Q: The target is pyridoxamine 5'-phosphate oxidase from Nitrososphaerota: MHKVRFLKKQKILHLATIDSKGMPHLVPVWYKYIGKKFYIGTNTKTSKAKNIAKNNKICFCVDAGVWSPIDGMMGTGRAKLIRDNYKVKKIAGQILLRYFKTLKGKSAKQLLDQTNCVIEITPLKVTSWHY

The starting design is an antibody Fv: VH: EVQLVQSGAEVKKPGSSVKVSCKASGKTFRIFYISWVRQAPGQGLEWMGVISLLIDSTNYAQKFQGRVTITADESTSTAYMELSSLRSEDTAVYYCARKLSGWDLNETYWGQGTLVTVSS VL: NFMLTQPHSVSESPGKTVTISCTRSSGYISMYYVQWYQQRPGSAPTTVIYENNKRASGVPDRFSGSIDSSSNSASLTISGLKTEDEADYYCQSTDGFVTGWVFGGGTKLTVL

A model of the two together, with the target as the first chain:
């Protein structure tokens, strides 16, 4: 399995964050893989952003099929929150272009307007599978 | 702002099939999960299955496995639910519901419902 | 698989506060988002709370949602109760993202 090609093809990353009571919170996210890091557009009032602000340890999983996967990748990592408005809008736009043909539509503009934070994930331990 | 418009009420005989449609407004249909939920008279909500065009995935509740087929047509922004081998206990209002996959701060939107009556 | 358990009915007077519980039978309530839906007789459900505690568009701020990890439950709280709040209320969660939705059995709210 070519790991970079796999990560650039897949559409959903499952992100686990740790809440204030030490419990996992698990959410599917859109992402872009650039420069060996994952980037996720979000809002500071979301559970994942609040969790990361207090505890930057995360786990992730990207797979091609949950119940009968041919390929997959998972790992641990550290998250940082990017809040600079220019960087956030630029990165969020690049992420959204993986899912929208253009950012000119109403739906894409609404998601971009809601986005005030980017999660930058540096992977640490990574495991892949191919069956 | 987001509208899901379903096909009209149907009356069916036992043993036949029904196909209910759910048309979404807008041009971004492929990024949604579309779930189908039914409600028999006087009963609660019962999930039937889901489709996502984004990840080419369909999943069905075990109760309906083998009788339900959920499909979608991106060009018309329409999802379909077909239920076969109908029985009188399949009389219900059938709803489609949609939720955005993978981005936050999105709520579930519901179609208006489609009454399917199964009687002889 | 898991179940979500709600009280069958609740009632309260106008102006008062009511709380509807939603208890998860297995797994952790905090791991996956909880939604709350309102359904008036003869109508489709509408969202009142999504992502545990976010109000849907047009929902008054007297509606709130919360999670309690110790009791493994979610709660819908309606303060300043109005007669228009009389409806059935359903909680909903999941144990995956493309897997099944699970609804609570529903709670009939009566405003006396």
């Amino acid at each position: 399995m070519h790991k970079v090609r796999f990560l650039k093809k897949q559409k959903i990353l499952h992100l686990a964050t740790i809440d204030s009571k030490g419990m996992p919170h698990l959410v599917p996210v859109w992402y872009k893989y650039i420069g060996k890091k994952f980037y996720i557009g979000t809002n500071t009032k979301t559970s994942k952003a609040k969790n990361i602000a207090k505890n930057n340890k995360i786990c992730f999983c990207v797979d091609a099929g949950v119940w009968s996967p041919i390929d997959g990748m998972m790992g641990t990592g550290r998250a940082k929150l990017i809040r600079d408005n220019y960087k956030v809008k630029k990165i969020a736009g690049q992420i959204l272009l993986r899912y929208f043909k253009t950012l000119k539509g109403k739906s894409a503009k609404q998601l971009l307007d809601q986005t005030n934070c980017v999660i930058e994930i540096t992977p640490l331990k990574v495991t892949s599978w191919h069956y | 702002e987001v509208q899901l418009v379903q096909s009209g009420a149907e009356v069916k005989k036992p043993g036949s099939s029904v196909k209910v449609s759910c048309k979404a407004s807008g041009k971004t249909f492929r990024i949604f999960y579309i779930s189908w939920v039914r409600q028999a008279p006087g009963q609660g909500l019962e999930w039937m299955g889901v489709i996502s065009l984004l990840i080419d995935s369909t999943n069905y509740a075990q109760k309906f496995q083998g009788r339900v087929t959920i499909t979608a047509d991106e060009s018309t922004s329409t999802a379909y639910m077909e239920l076969s081998s109908l029985r009188s206990e399949d009389t219900a209002v059938y709803y489609c519901a949609r939720k955005l996959s993978g981005w936050d701060l999105n709520e579930t939107y519901w179609g208006q419902g489609t009454l399917v009556t199964v009687s002889s | 698989n898991f179940m979500l358990t709600q009280p069958h009915s609740v009632s309260e007077s106008p102006g008062k506060t009511v709380t509807i519980s939603c208890t998860r039978s297995s797994g952790y309530i905090s791991m996956y988002y909880v939604q709350w839906y309102q359904q008036r007789p003869g109508s489709a459900p509408t969202t009142v709370i999504y992502e545990n505690n976010k109000r849907a568009s047009g929902v008054p701020d007297r509606f709130s949602g919360s999670i309690d990890s110790s009791s493994n439950s979610a709660s819908l709280t309606i303060s300043g109760l109005k007669t228009e709040d009389e409806a059935d209320y359903y909680c909903q969660s999941t144990d995956g993202f493309v897997t099944g939705w699970v609804f609570g059995g529903g709670t009939k709210l009566t405003v006396l």

How does it sit on the target?

A: Structures and binding outcomes here are all predictions, and experiments might disagree. Numbering runs sequentially along each chain; binder residues are marked VH or VL.

CDR-H3 lies against target W30 and reaches both a hydrophobic pocket and a polar patch around target T42 and K48. CDR-H1 and CDR-H2 meet target F100 and Y99, while CDR-L1 and CDR-L3 cover the target strand from M23 to P28.

Q: VH D104, in CDR-H3, hydrogen-bonds to target T42, rests against T46 and forms a salt bridge with K48. Does VH D104K compromise binding relative to the start?

A: Yes, predicted binding suffers badly, and no reliable pose emerges. Reversing the charge probably turns attraction to target K48 into repulsion. The start remains the running best.

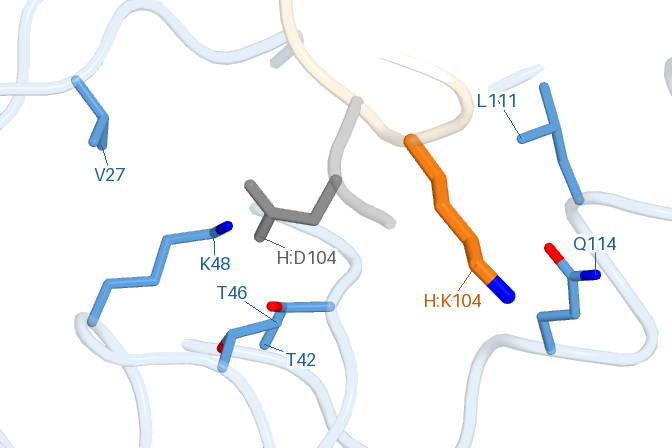
VH D104K near target T42, T46 and K48, with the old side chain gray, the new one orange and target residues blue. Throughout, dashed lines are the polar contacts of just the one model drawn; the text counts only contacts that most of the models share.

Q: VH G102 pairs backbone to backbone with target W30. VH W103 contacts target W30, G41, I95, L96, L111 and T115, hydrogen-bonding to the last. Is binding lower or higher after VH G102A + VH W103Y?

A: Much lower in the prediction, with no dependable placement. Alanine may strain the loop, or tyrosine may underfill the pocket; this trial cannot separate the two.

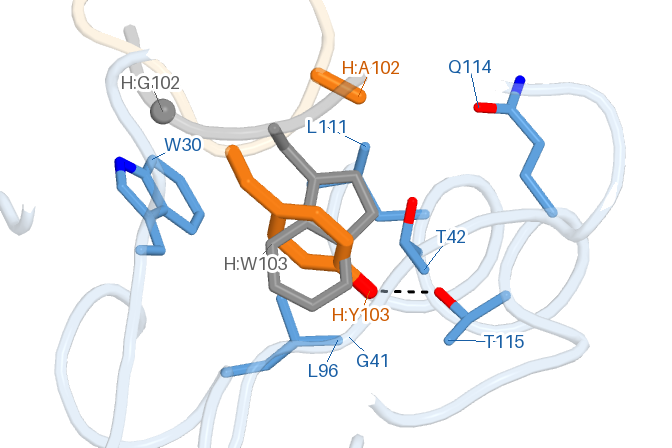
VH G102A + VH W103Y among target W30, L96, L111 and T115.

Q: Characterise the binding outcome of VH W103F, which changes that pocket residue alone.

A: Severely impaired predicted binding, and an uncertain pose. Aromatic character alone seems insufficient: phenylalanine is smaller than tryptophan and lacks the ring NH that can bond to target T115.

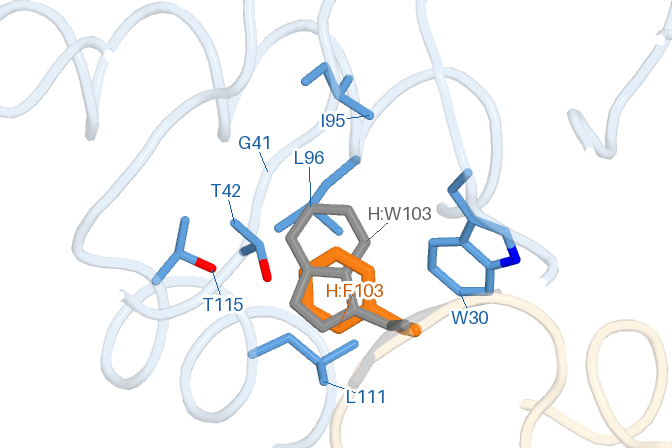
VH W103F with target W30, I95, L96, L111 and T115.

Q: VH R30, in CDR-H1, grazes target Y99. VL Y33, in CDR-L1, lies against target H25 and V27 and hydrogen-bonds to H25. Does VH R30K + VL Y33I compromise binding?

A: Yes, heavily, according to the model, which cannot settle on a pose. Losing the tyrosine's ring and hydroxyl looks more disruptive than exchanging two positive residues at the edge, but neither substitution is isolated.

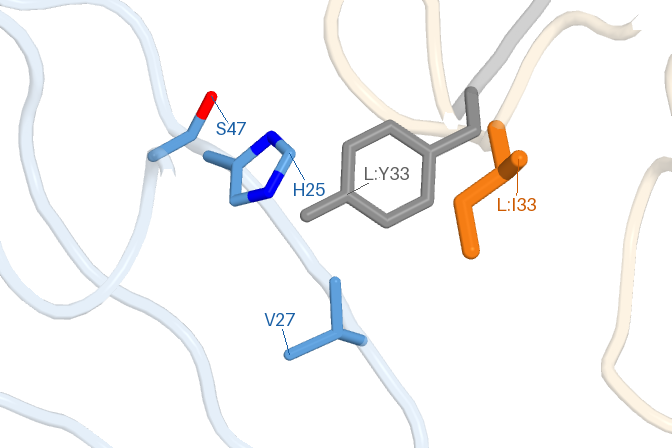
VL Y33I beside target H25, V27 and S47.

Q: VH I31, in CDR-H1, touches target W30 and F100. VL M31, in CDR-L1, rests on target L26, and their backbones share a hydrogen bond. Is binding lower or higher after VH I31F + VL M31H?

A: Far lower, as computed, with no trustworthy structure to inspect. Phenylalanine might crowd the target's aromatic residues, and histidine might be too polar beside its leucine. Either or both could be responsible.

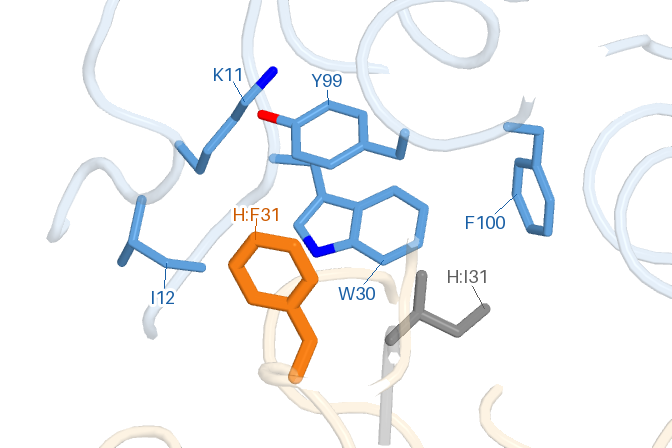
VH I31F near target W30, Y99 and F100.

Q: VH L105, in CDR-H3, contacts target N43 and T46. VL F97, in CDR-L3, contacts target H14, L26, V27 and P28. Characterise the outcome of VH L105F + VL F97G.

A: Greatly improved predicted binding, so both substitutions enter the running best. VH F105 keeps the leucine's partners and adds target Q114, while VL G97 makes no lasting contact. The new ring may span its patch better. Glycine might relieve crowding or let its loop relax, though the contacts do not show this, and the credit cannot be divided here.

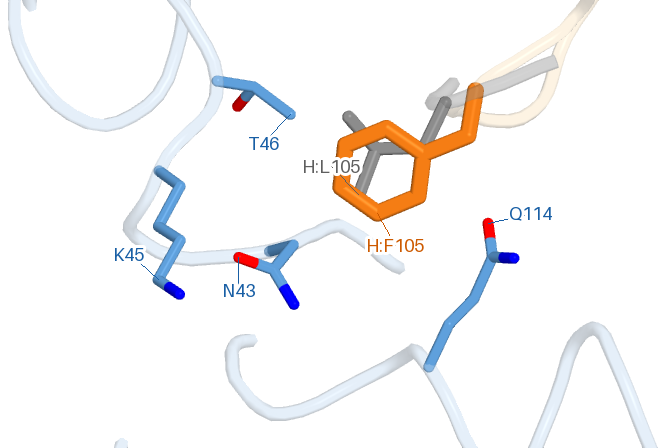
VH L105F with target N43, K45, T46 and Q114.

Q: In this running best, VH I31 touches target W30, Y99 and F100. Does VH I31F alone compromise binding?

A: Yes, the predicted loss is large. Phenylalanine meets the same target residues, so the contacts do not explain it. A compact, branched side chain may simply fit this aromatic cluster better.

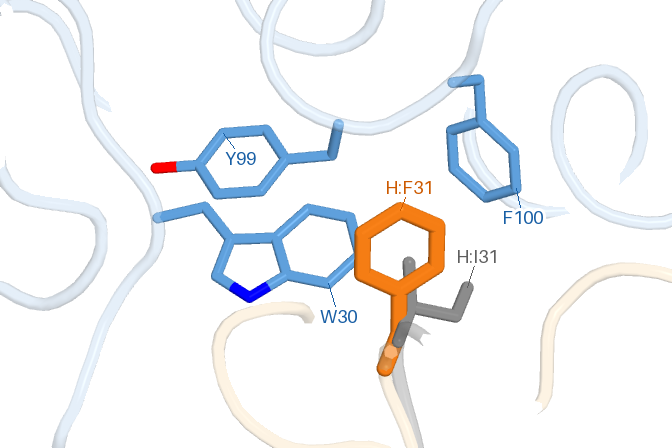
VH I31F against target W30, Y99 and F100.

Q: VH I55, in CDR-H2, only brushes target K11 and I12. Is binding lower or higher after VH I55W?

A: It is expected to be much lower, and the binder's placement becomes uncertain. Light contact need not mean spare room: tryptophan may collide with the target or distort its own loop.

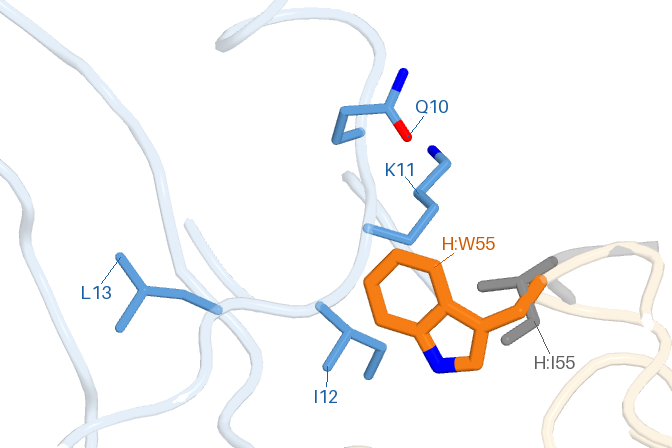
VH I55W laid onto the earlier design's pose, near target Q10, K11, I12 and L13.

Q: VH F105 sits against target N43, T46 and Q114, and VL Y33 against target H25 and V27. Characterise the outcome of VH F105M + VL Y33K.

A: Strongly impaired binding in the model, without a reliable pose. Two rings give way to flexible chains, one of them charged, which plausibly loosens the packing. Their separate effects are unknown.

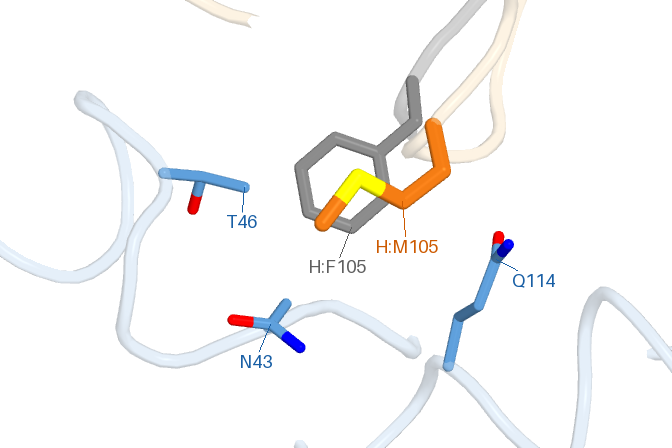
VH F105M beside target N43, T46 and Q114.

Q: VL K54, in CDR-L2, makes glancing contact with target K45. Does VL K54Y compromise binding relative to the running best?

A: No, it is a predicted improvement and is carried forward. The tyrosine hydrogen-bonds to the backbone of target K45, and elsewhere VH I55 settles against target K11. Removing a positive charge probably helps too, since this region holds target K45 and K50, and the latter lies close to VL K54 in the starting design.

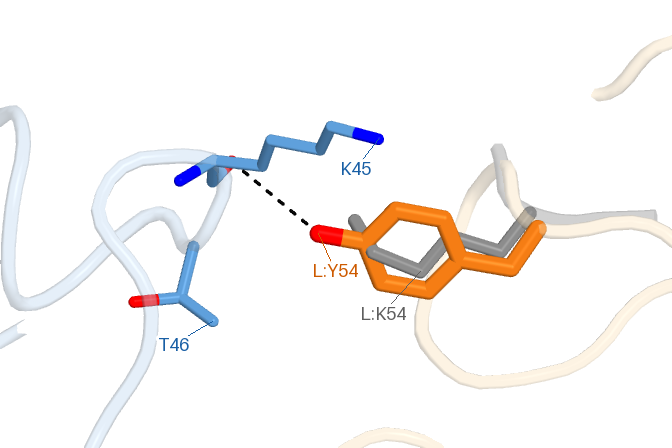
VL K54Y with target K45 and T46.

Q: VL Y28, in CDR-L1, leans on target M23. Is binding lower or higher after VL Y28S?

A: Predicted binding is far lower. Serine finds no steady partner, and VH I55 loses its packing against target K11. Aromatic rings pair well with methionine, and serine is probably too short to reach it.

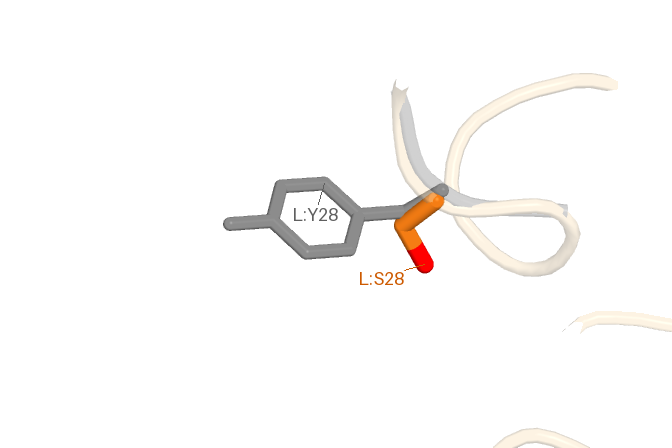
VL Y28S with the old binder laid onto the new pose and no target residue near enough to draw.

Q: VH F105 still contacts target N43, T46 and Q114. Characterise the outcome of VH F105L, which restores the starting residue.

A: Impaired predicted binding, so phenylalanine stays. Leucine touches target N43, K45 and Q114 but not T46. Meanwhile VL Y54 gains packing against target K45, and VH I55 loses it against target K11. This trial isolates a benefit from VH F105, perhaps due to its broad, flat face. The separate effect of VL F97G remains unknown.

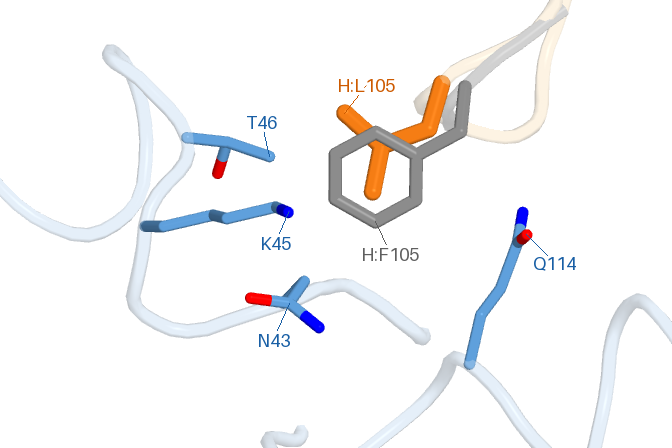
VH F105L among target N43, K45, T46 and Q114.

Q: VL Y54 hydrogen-bonds to the backbone of target K45. Does VL Y54W compromise binding?

A: No, its computed binding roughly matches the running best, which keeps tyrosine. Tryptophan lies against target K45 without the hydrogen bond. Packing may compensate, or what matters may be having an uncharged ring in place of lysine.

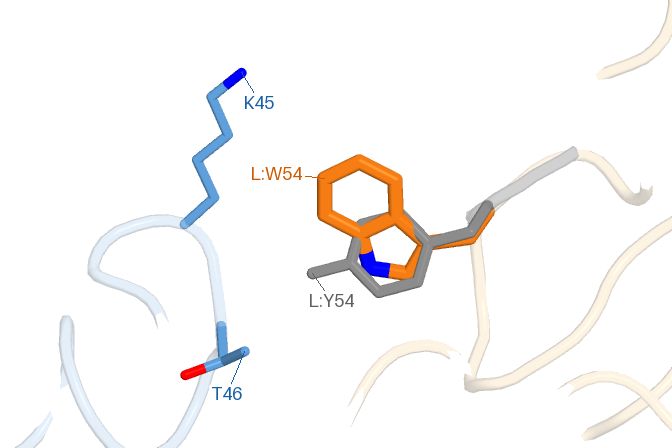
VL Y54W next to target K45 and T46.

Q: VH S101, in CDR-H3, makes a backbone hydrogen bond to target W30. Is binding lower or higher after VH S101I?

A: Higher, by prediction, and the substitution joins the running best. Isoleucine keeps that bond and adds contact with target P28, a likely gain in hydrophobic packing. VH I55 again loses its packing against target K11, so that contact does not track the outcomes.

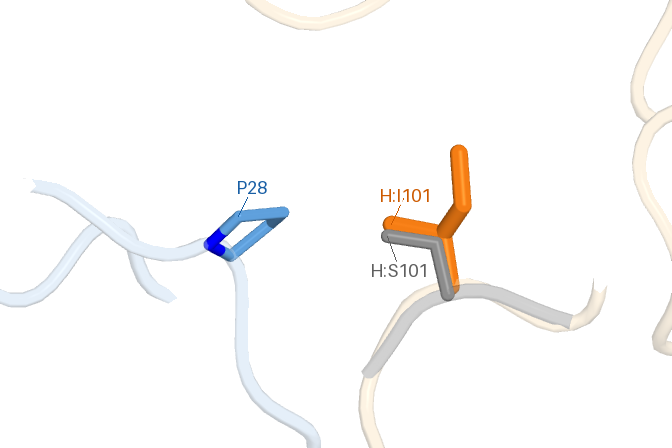
VH S101I beside target P28.

Q: Which design ranks best overall?

A: The one carrying VH S101I + VH L105F + VL K54Y + VL F97G. It is predicted to bind far better than the start, with a confidently modelled interface.

Its sequences are: VH: EVQLVQSGAEVKKPGSSVKVSCKASGKTFRIFYISWVRQAPGQGLEWMGVISLLIDSTNYAQKFQGRVTITADESTSTAYMELSSLRSEDTAVYYCARKLIGWDFNETYWGQGTLVTVSS VL: NFMLTQPHSVSESPGKTVTISCTRSSGYISMYYVQWYQQRPGSAPTTVIYENNYRASGVPDRFSGSIDSSSNSASLTISGLKTEDEADYYCQSTDGGVTGWVFGGGTKLTVL

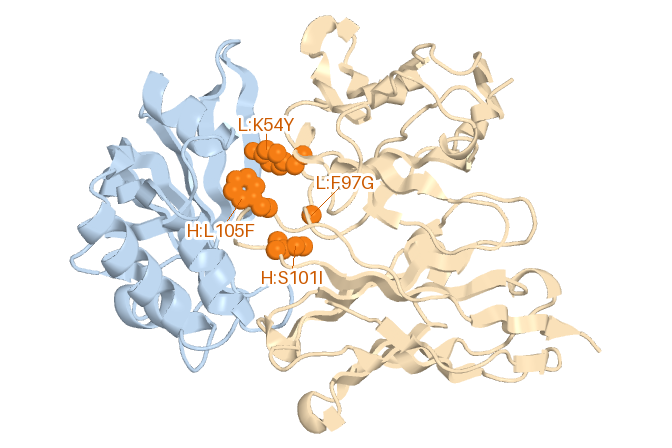
The final complex, with the target pale blue, the binder pale orange and side chains that differ from the start as orange spheres.

Q: What does this target want from a binder?

A: The predictions favor an interface centred on CDR-H3, with the backbone of VH I101 and G102 bonded to target W30. Around that, they favor tryptophan at VH 103 for the hydrophobic pocket, aspartate at VH 104 facing target K48, isoleucine at VH 101 against target P28, and phenylalanine at VH 105 across target N43, T46 and Q114.

On the flanks, they favor compact isoleucines at VH 31 and 55, tyrosine at VL 28 against target M23, and an uncharged aromatic at VL 54. VL M31 and Y33 line the target strand and VL 97 is glycine, though the evidence for these three comes only from paired substitutions.

The changes to avoid, as modelled, are positive charge beside the target's lysines, smaller side chains at VH 103, VH 105 or VL 28, and bulky rings at VH 31 or VH 55.